# Antibody Fv designs against peptidyl-prolyl cis-trans isomerase C

The starting design was an antibody Fv that sat on peptidyl-prolyl cis-trans isomerase C mainly through CDR-H3 and its VL loops. Nothing here was measured: structures and binding effects alike were computational predictions.

Target: MFGWNKKKKTASARHILVSDREQCEALKAVIEAGADFAEVAKQHSTCPSGKNGGDLGSFRERQMVKEFNDVVFSAELHKVHGPVKTQFGYHLIEITERSTDK

Starting design: VH: EVQLQQSGTVLARPGTSVKMSCKASGYTSTEYYMHWVKQRPGQGLEWIGSIEEDTGQANYKQKFKGKAKLTAVTSASTAYMEVNSLTNEDSAVYYCTRSKFLGTKFYWGQGTLVTVSA VL: DIQMTQTTSSLSASLGDRVTIGCRASQDVSLELNWYQQKPDGAVRLLIYYADDLGSGVPSRFSGSGSGTHFSLTISNLEQEDIGTYFCHQHYSLPLTFGSGTKLEIK

Predicted complex (target, then binder):
């Protein structure tokens, strides 16, 4: 086992994108109070993935921009994280699967 | 690997318009941007604008607003750029390059040469 | 707008050499920095993404380094096929901007 290289991890995630930080924080609070993440994404997300509950499918480590990547590959699964700022706005992110948790 | 096929060389007269295409092969998933880049002979690369393929929402570099128009036909996996009111300054190779939303990789078409002459 | 600067516009080197091409951003672009090779026929290929990850099918003699505002591309053991122009690209913010390019010639 000594000397083998770590392969790039994969993860699956869903997200909600909005342009306003305060809106992002309010949506996070609503979800933490029991609102359905997928329905909030359908109603409020500015990303096309919103129509599918914010689902981004599966992707490899470093395939997404750094701010998004670092949350997905380090944060706790099945929790809502954010606001996360990218060039596109503010994200709420939930990681649904990650290969290191095999 | 994503393959992008651009339309062929254009010889155009000043004052006319050209519409060029960029077709993505093999995969038609949502959440992609098509970016357009201009390169004049012997010069560097200049971003013209980008279009979100699924929604048709476009962003332009300020100097190209009103000069270039980006469109996309999602069902055909094809993006288009129209450049109007052609002058000698528009003689260039025009590249399309494609990235996934939030993505870090950009894949390039082969370029379309546009030559504007009287 | 974020300006990308490649201070070396051209360089000439021999087969087997090691060369390093620099790229400087006017503002922090994190790791949102790619390197491309443009062949003499105009074809453009992704070499490096995420500042230091190799593009698909790119030989390991290419490597990238840096973060924030200072980046470099290194080509080890130059081969004839490495002739072309190399440019950096930031995608951290709009407008997308490119370095002016570094033309590599083999002596």
């Amino acid at each position: 086992m000594f000397g083998w290289n770590k392969k790039k991890k994969t993860a699956s995630a869903r997200h909600i994108l909005v342009s306003d930080r305060e809106q992002c924080e309010a949506l996070k609070a609503v979800i933490e109070a029991g609102a359905d993440f997928a329905e909030v994404a359908k109603q409020h997300s500015t990303c096309p993935s919103g129509k599918n509950g914010g689902d981004l499918g599966s992707f490899r480590e470093r395939q997404m921009v750094k701010e998004f990547n670092d949350v997905v590959f380090s944060a706790e699964l099945h929790k809502v994280h954010g606001p996360v700022k990218t060039q596109f706005g503010y994200h709420l992110i939930e990681i649904t699967e990650r290969s290191t948790d095999k | 690997e994503v393959q992008l096929q651009q339309s062929g060389t254009v010889l155009a007269r000043p004052g006319t318009s050209v519409k060029m295409s960029c077709k993505a092969s093999g995969y038609t998933s949502t959440e992609y941007y098509m970016h357009w880049v201009k390169q004049r002979p012997g010069q560097g690369l200049e971003w013209i604008g980008s279009i979100e393929e699924d929604t048709g929402q476009a962003n332009y570099k300020q100097k190209f607003k009103g000069k270039a128009k980006l469109t996309a036909v999602t069902s055909a996996s094809t993006a288009y750029m129209e450049v109007n009111s052609l002058t000698n300054e528009d003689s260039a190779v025009y590249y399309c390059t494609r990235s996934k939303f939030l993505g870090t990789k950009f894949y390039w078409g082969q370029g379309t040469l546009v030559t504007v002459s009287a | 707008d974020i300006q990308m600067t490649q201070t070396t516009s051209s360089l000439s080197a021999s087969l087997g050499d090691r060369v390093t091409i620099g790229c400087r951003a006017s503002q922090d672009v994190s790791l949102e920095l790619n390197w491309y090779q443009q062949k003499p026929d105009g074809a453009v290929r992704l070499l490096i993404y995420y500042a230091d990850d190799l593009g698909s099918g790119v030989p390991s003699r290419f490597s990238g380094s840096g973060s924030g505002t200072h980046f470099s591309l290194t080509i080890s053991n130059l081969e004839q096929e490495d002739i072309g122009t190399y440019f950096c690209h930031q995608h951290y913010s709009l407008p997308l901007t490119f370095g002016s390019g570094t033309k590599l010639e083999i002596k």

Numbering runs sequentially along each chain, and binder residues are marked VH or VL. In CDR-H3, VH Phe101 and Leu102 lay against a largely hydrophobic target surface including Leu17, Phe68 and Phe88, while VH Thr104 hydrogen-bonded to the backbone of target Arg62 and Gln63. VL faced target Lys8, Arg62, Lys66 and Glu67. Each mutant was built from and compared with the template, the best design up to that point.

## 1. CDR-H1, H3, L2 and L3

Introduced together, VH Tyr33 to Gly, VH Gly103 to Arg, VL Tyr50 to Ser and VL Tyr92 to Leu gave a much lower predicted affinity. No reliable pose emerged. VL Tyr50 had rested on target Arg62 and Lys66, which serine may be too short to cover, and arginine may have crowded target Gln63 and Met64.

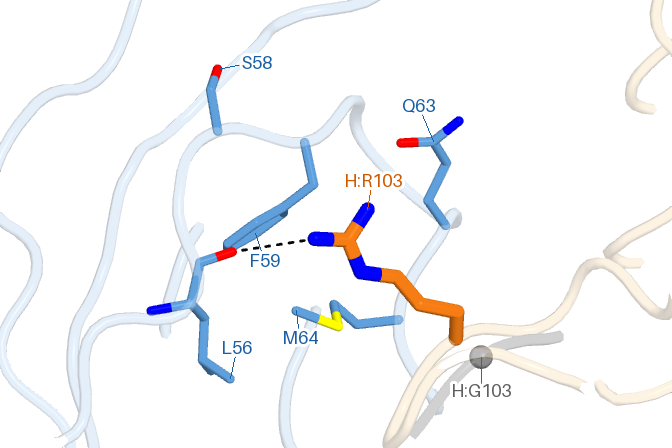
VH Gly103 to Arg near target Gln63 and Met64, with the old side chain gray, the new one orange and target residues blue. The close-ups each come from a single predicted structure, whose polar contacts are dashed; the text goes by what most predictions agree on, which may be fewer bonds.

## 2. CDR-H3, L1, L2 and VL framework

VH Phe101 to Ala with VL Glu32 to Tyr, Tyr49 to Leu and Asp53 to His seemed to hurt modelled binding badly. The complex could not be placed with confidence. Likely costs included VH Phe101's packing on target Leu17, Cys47 and Phe88, and the bonds from VL Tyr49 and Asp53 to target Lys8.

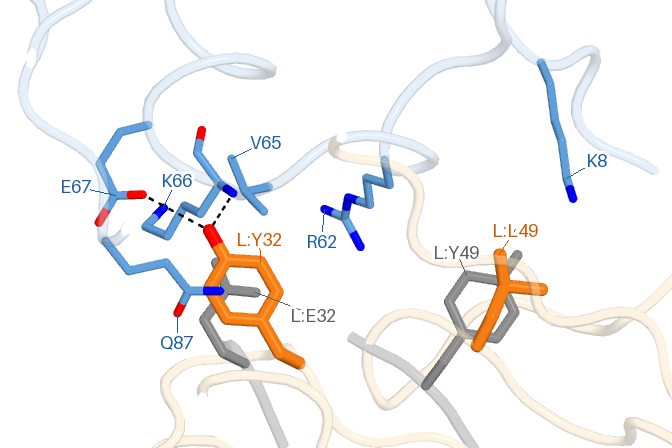
VL Glu32 to Tyr and Tyr49 to Leu, with target Lys8, Arg62, Lys66 and Glu67.

## 3. CDR-L1, L2 and L3

Assessing VL Ser30 to Asp, Tyr50 to Asp, Asp53 to Asn and Tyr92 to Glu suggested far poorer predicted binding. The pose was uncertain. Neutral asparagine could not reproduce VL Asp53's salt bridges to target Lys8 and Arg62, and the acids at VL 30 and 92 may have repelled target Glu67.

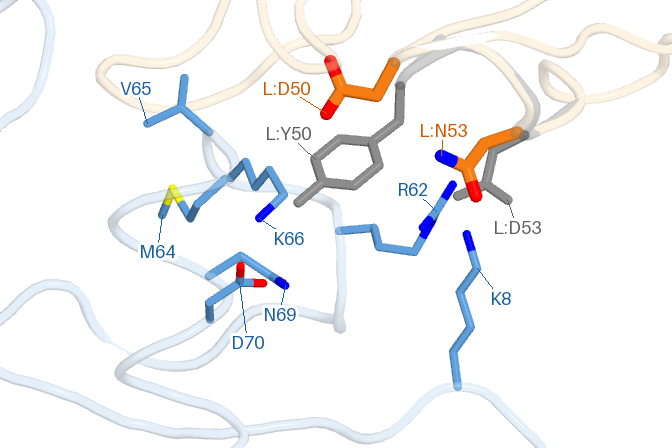
VL Tyr50 to Asp and Asp53 to Asn, laid onto the template's pose near target Lys8, Arg62 and Lys66.

## 4. CDR-L2 and L3

The computed outcome of VL Tyr50 to Asp and Ser93 to Asp was a large loss of binding. No dependable pose was found. VL Ser93 had only grazed target Gln87, so suspicion fell on the lost ring: an acid apparently could not replace packing along target Arg62 and Lys66.

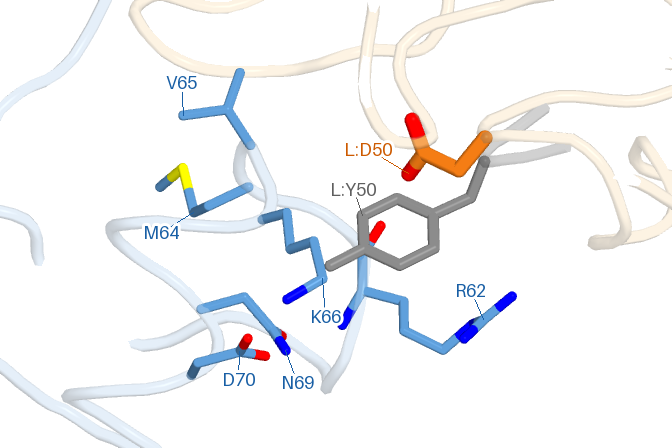
VL Tyr50 to Asp, laid onto the template's pose beside target Arg62 and Lys66.

## 5. CDR-H1 and L1

With VH Tyr33 to Phe and VL Ser30 to Thr swapped in, the Fv ended up a stronger predicted binder. VH Phe33 packed on target Phe88, where tyrosine had held no lasting contact, and VL Thr30 settled against target Lys66, which serine had only brushed. Either added nonpolar contact could have helped. This mutant became the template.

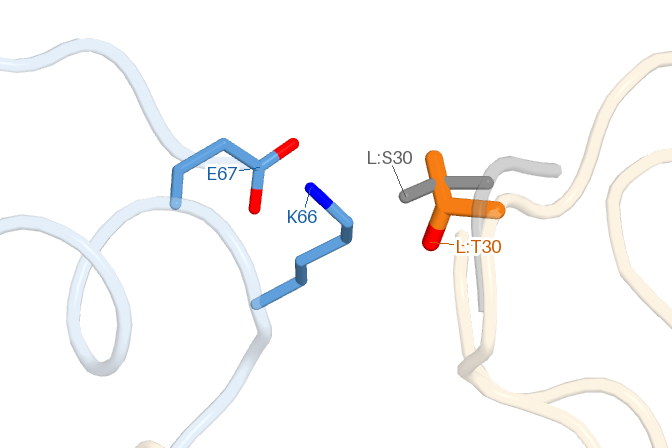
VL Ser30 to Thr beside target Lys66 and Glu67.

## 6. CDR-H2, H3, L2 and L3

Following VH Glu52 to Tyr, VH Lys100 to Val, VL Asp52 to Asn and VL Ser93 to Tyr, the modelled complex showed severely impaired binding. Its arrangement was unresolved. Removing the charge that paired VL Asp52 with target Arg62 was one plausible cause.

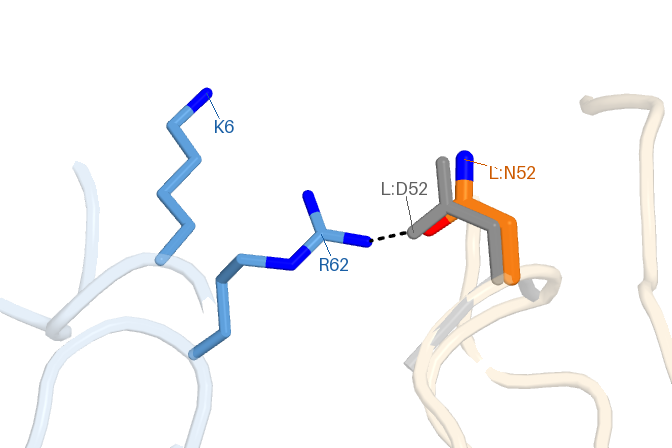
VL Asp52 to Asn near target Lys6 and Arg62.

## 7. CDR-H3 and L2

Introduced together, VH Leu102 to Ile and VL Asp53 to Gln sharply compromised predicted affinity. Isoleucine kept the backbone hydrogen bond to target Val65 and the packing on Phe68 and Phe88, but traded His91 for Met64. Glutamine still touched target Arg62 but lost the salt bridges to it and Lys8. A new hydrogen bond from VL Tyr50 to target Asn69 apparently did not compensate.

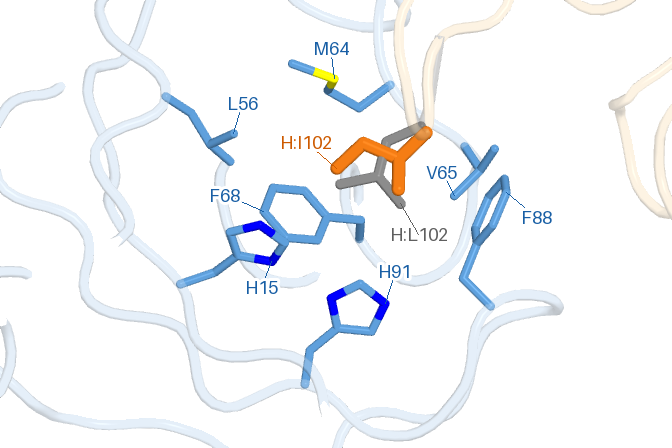
VH Leu102 to Ile among target Met64, Phe68, Phe88 and His91.

## 8. CDR-H3 and L1

VH Lys105 to Thr with VL Glu32 to Tyr appeared to do great harm to computed binding. No trustworthy pose remained. VH Lys105 had scarcely reached target Gln63, and VL Glu32 had packed on target Val65 near the like charge of Glu67. These contacts did not explain the loss.

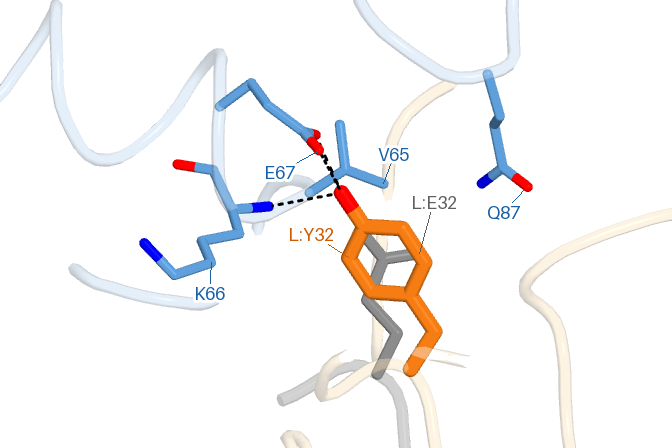
VL Glu32 to Tyr near target Val65, Lys66 and Glu67.

## 9. CDR-H2, H3, L2 and VL framework

Modelling VH Asp54 to Ile, VH Thr104 to Met, VL Tyr49 to Trp and VL Tyr50 to Asp suggested much poorer binding. The Fv had no clear placement. Methionine lacked the hydroxyl with which VH Thr104 bonded to the target backbone at Arg62 and Gln63, and the VL Tyr50 ring was gone again.

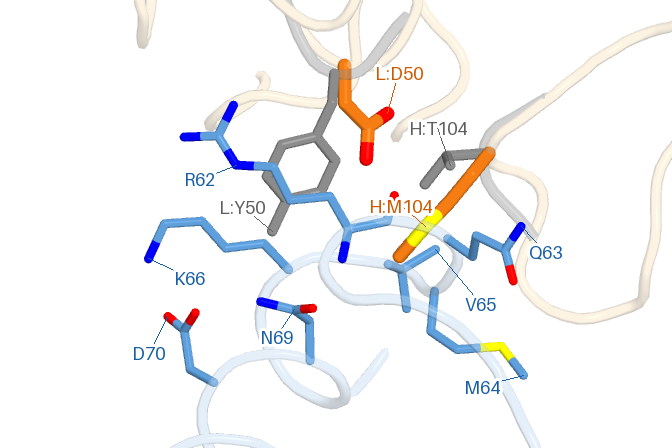
VH Thr104 to Met and VL Tyr50 to Asp, laid onto the template's pose near target Arg62, Gln63 and Lys66.

## 10. CDR-H3 and L2

The predicted outcome of VH Leu102 to Gln and VL Tyr50 to Phe was a steep loss of binding. The pose was doubtful. A polar amide probably suited target Phe68 and Phe88 less than leucine did, though the missing tyrosine hydroxyl may also have mattered.

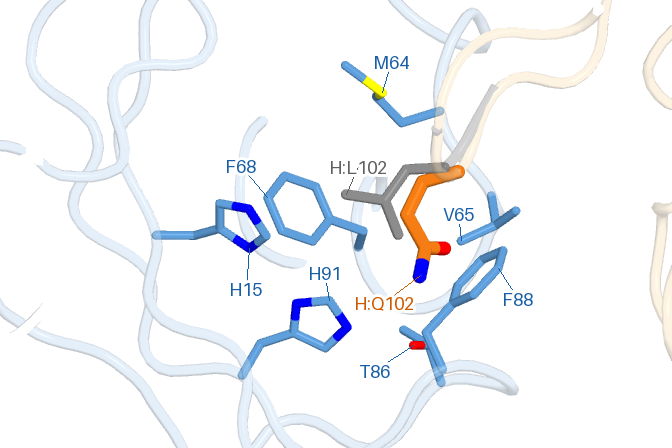
VH Leu102 to Gln, laid onto the template's pose among target Phe68, Phe88 and His91.

## 11. CDR-H3 and L2

Swapping VH Lys105 to Gly and VL Asp52 to Asn left a far weaker predicted binder. Neither new residue held a contact, and the VL Asp52 salt bridge to target Arg62 vanished, a likely cause. VH Glu31 and Asp54 also came off target Ser49 and Pro48, although VH Asp54 paired with target Lys51.

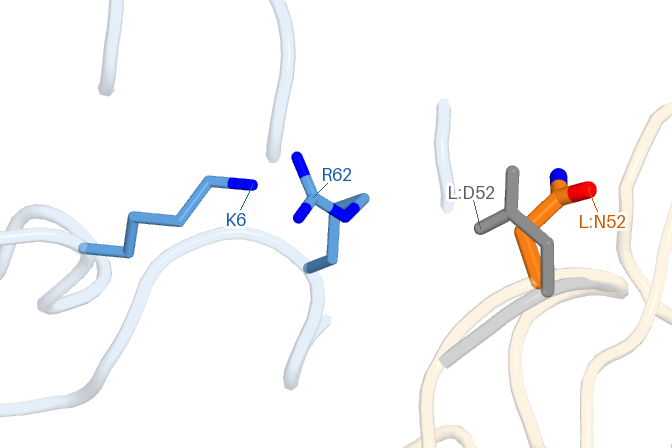
VL Asp52 to Asn, shown with target Lys6 and Arg62.

## 12. CDR-H2 and H3

Following VH Asp54 to Phe and Leu102 to Glu, computed binding was heavily impaired. No convincing pose formed. VH Asp54 had leaned on target Pro48, but the likelier problem was the cost of burying a carboxylate against target Phe68 and Phe88.

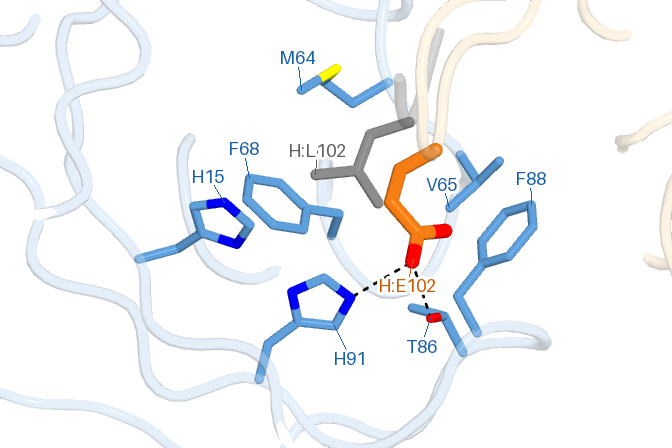
VH Leu102 to Glu among target Phe68, Phe88 and His91.

## 13. CDR-H1 and H2

Introduced together, VH Glu31 to Tyr and Glu52 to Tyr left predicted affinity about the same. Both rings packed on target Pro48, as VH Glu52 had, and VH Tyr31 kept the contact with target Ser49. This patch seemed to tolerate aromatics without rewarding them, and the template stayed.

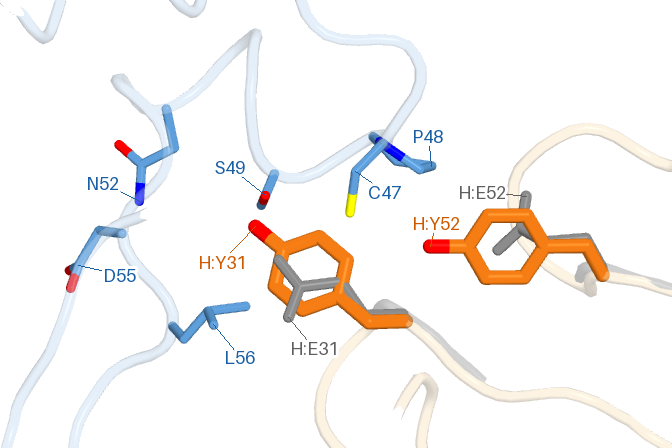
VH Glu31 to Tyr and Glu52 to Tyr beside target Pro48 and Ser49.

## 14. CDR-H2, L1 and L2

VH Glu52 to Asp with VL Leu31 to Val, Glu32 to Tyr and Asp52 to Arg seemed to hurt modelled binding greatly. VL Val31 still packed on target Lys66, and VL Tyr32 gained hydrogen bonds to the Lys66 backbone and Glu67. However, VL Arg52 forfeited the salt bridge and may have been repelled by target Arg62. VH contacts with target Pro48 and Phe88 also faded.

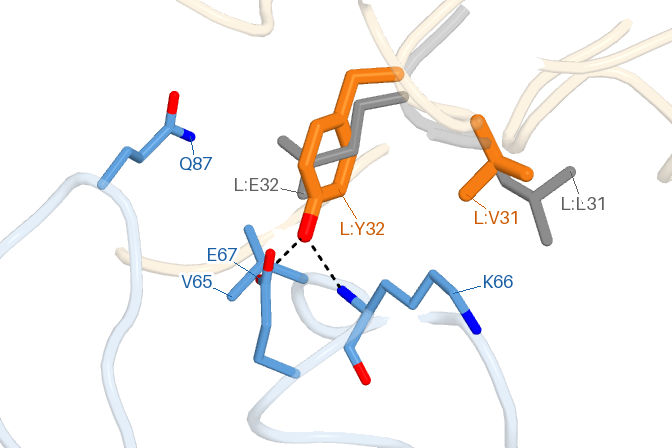
VL Glu32 to Tyr and Leu31 to Val near target Val65, Lys66 and Glu67.

## 15. CDR-L1 and L3

Assessing VL Leu31 to Ala and Tyr92 to Lys suggested better predicted binding. Lysine kept the backbone hydrogen bond to target Gln87 and added a salt bridge to Glu67, plausibly offsetting alanine's lighter touch on Lys66. VL Tyr50 also gained a hydrogen bond to target Asn69. This mutant became the template.

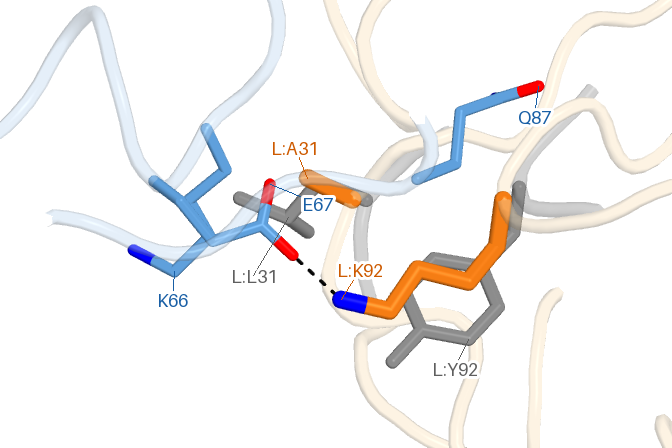
VL Tyr92 to Lys and Leu31 to Ala near target Lys66, Glu67 and Gln87.

## 16. CDR-L2 and L3

The computed outcome of VL Tyr50 to His and Leu94 to Met was a major loss of binding. Histidine still packed on target Arg62 and Lys66 but lacked the hydrogen bond to Asn69, and methionine lost leucine's faint contact with target Gln87. Tyrosine's reach and hydroxyl may both have counted.

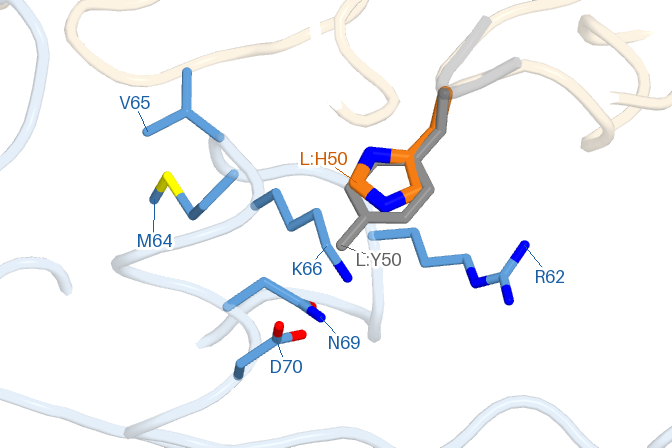
VL Tyr50 to His beside target Arg62, Lys66 and Asn69.

## 17. CDR-H1, H2, L1 and L2

With VH Glu31 to Ser, VH Asp54 to Glu, VL Glu32 to Asn and VL Gly55 to Gln swapped in, the Fv ended up a stronger predicted binder. VL Asn32 removed a like charge beside target Glu67 and hydrogen-bonded to it and the Lys66 backbone, the likeliest benefit, though no mutant isolated it. VL Thr30 also bonded to target Glu67, while VL Lys92 lost its salt bridge. VH Glu54 stayed on target Pro48, and neither VH Ser31 nor VL Gln55 held a contact. This mutant became the template.

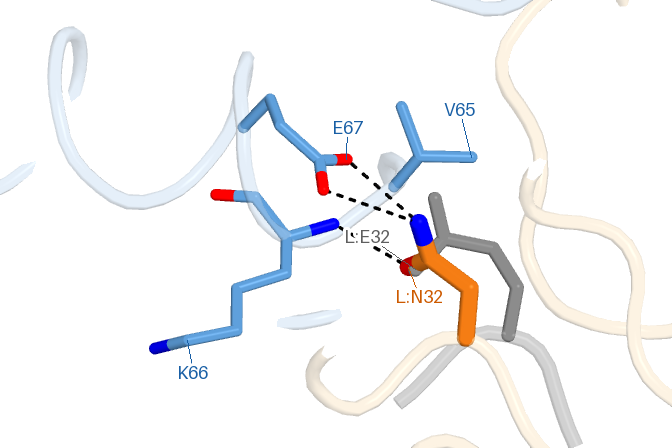
VL Glu32 to Asn beside target Val65, Lys66 and Glu67.

## What the target wanted

The best design carried the swaps of mutants 5, 15 and 17, and was predicted to bind far better than the start, in a confidently modelled pose.

Final design: VH: EVQLQQSGTVLARPGTSVKMSCKASGYTSTSYFMHWVKQRPGQGLEWIGSIEEETGQANYKQKFKGKAKLTAVTSASTAYMEVNSLTNEDSAVYYCTRSKFLGTKFYWGQGTLVTVSA VL: DIQMTQTTSSLSASLGDRVTIGCRASQDVTANLNWYQQKPDGAVRLLIYYADDLQSGVPSRFSGSGSGTHFSLTISNLEQEDIGTYFCHQHKSLPLTFGSGTKLEIK

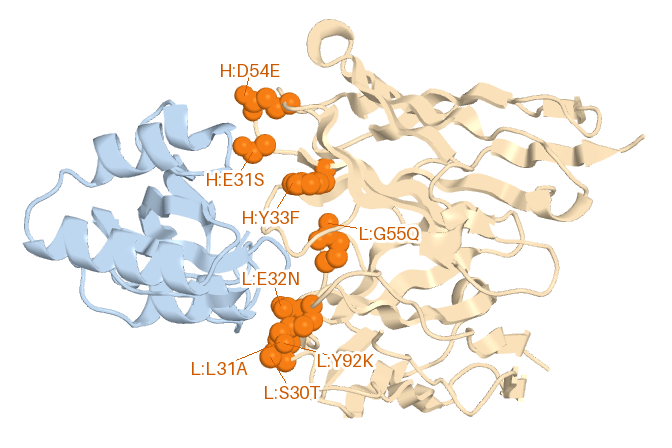
The final complex, with the target pale blue, the binder pale orange and side chains that differ from the start as orange spheres.

The predictions favored a hydrophobic core of VH Phe101 and Leu102, supported by VH Phe33, against the target surface around Phe88, with VH Thr104's hydroxyl bonding to the target backbone. On the basic side, they favored acids at VL 52 and 53 for target Arg62 and Lys8, and tyrosines at VL 49 and 50. Around target Glu67, they favored hydrogen-bond donors and positive charge, as in VL Thr30, Asn32 and Lys92.

They disfavored mutants that put a polar residue at VH 102, removed either CDR-L2 acid, replaced VL Tyr50 or placed tyrosine at VL 32. Because swaps always came in groups, these preferences remained inferences.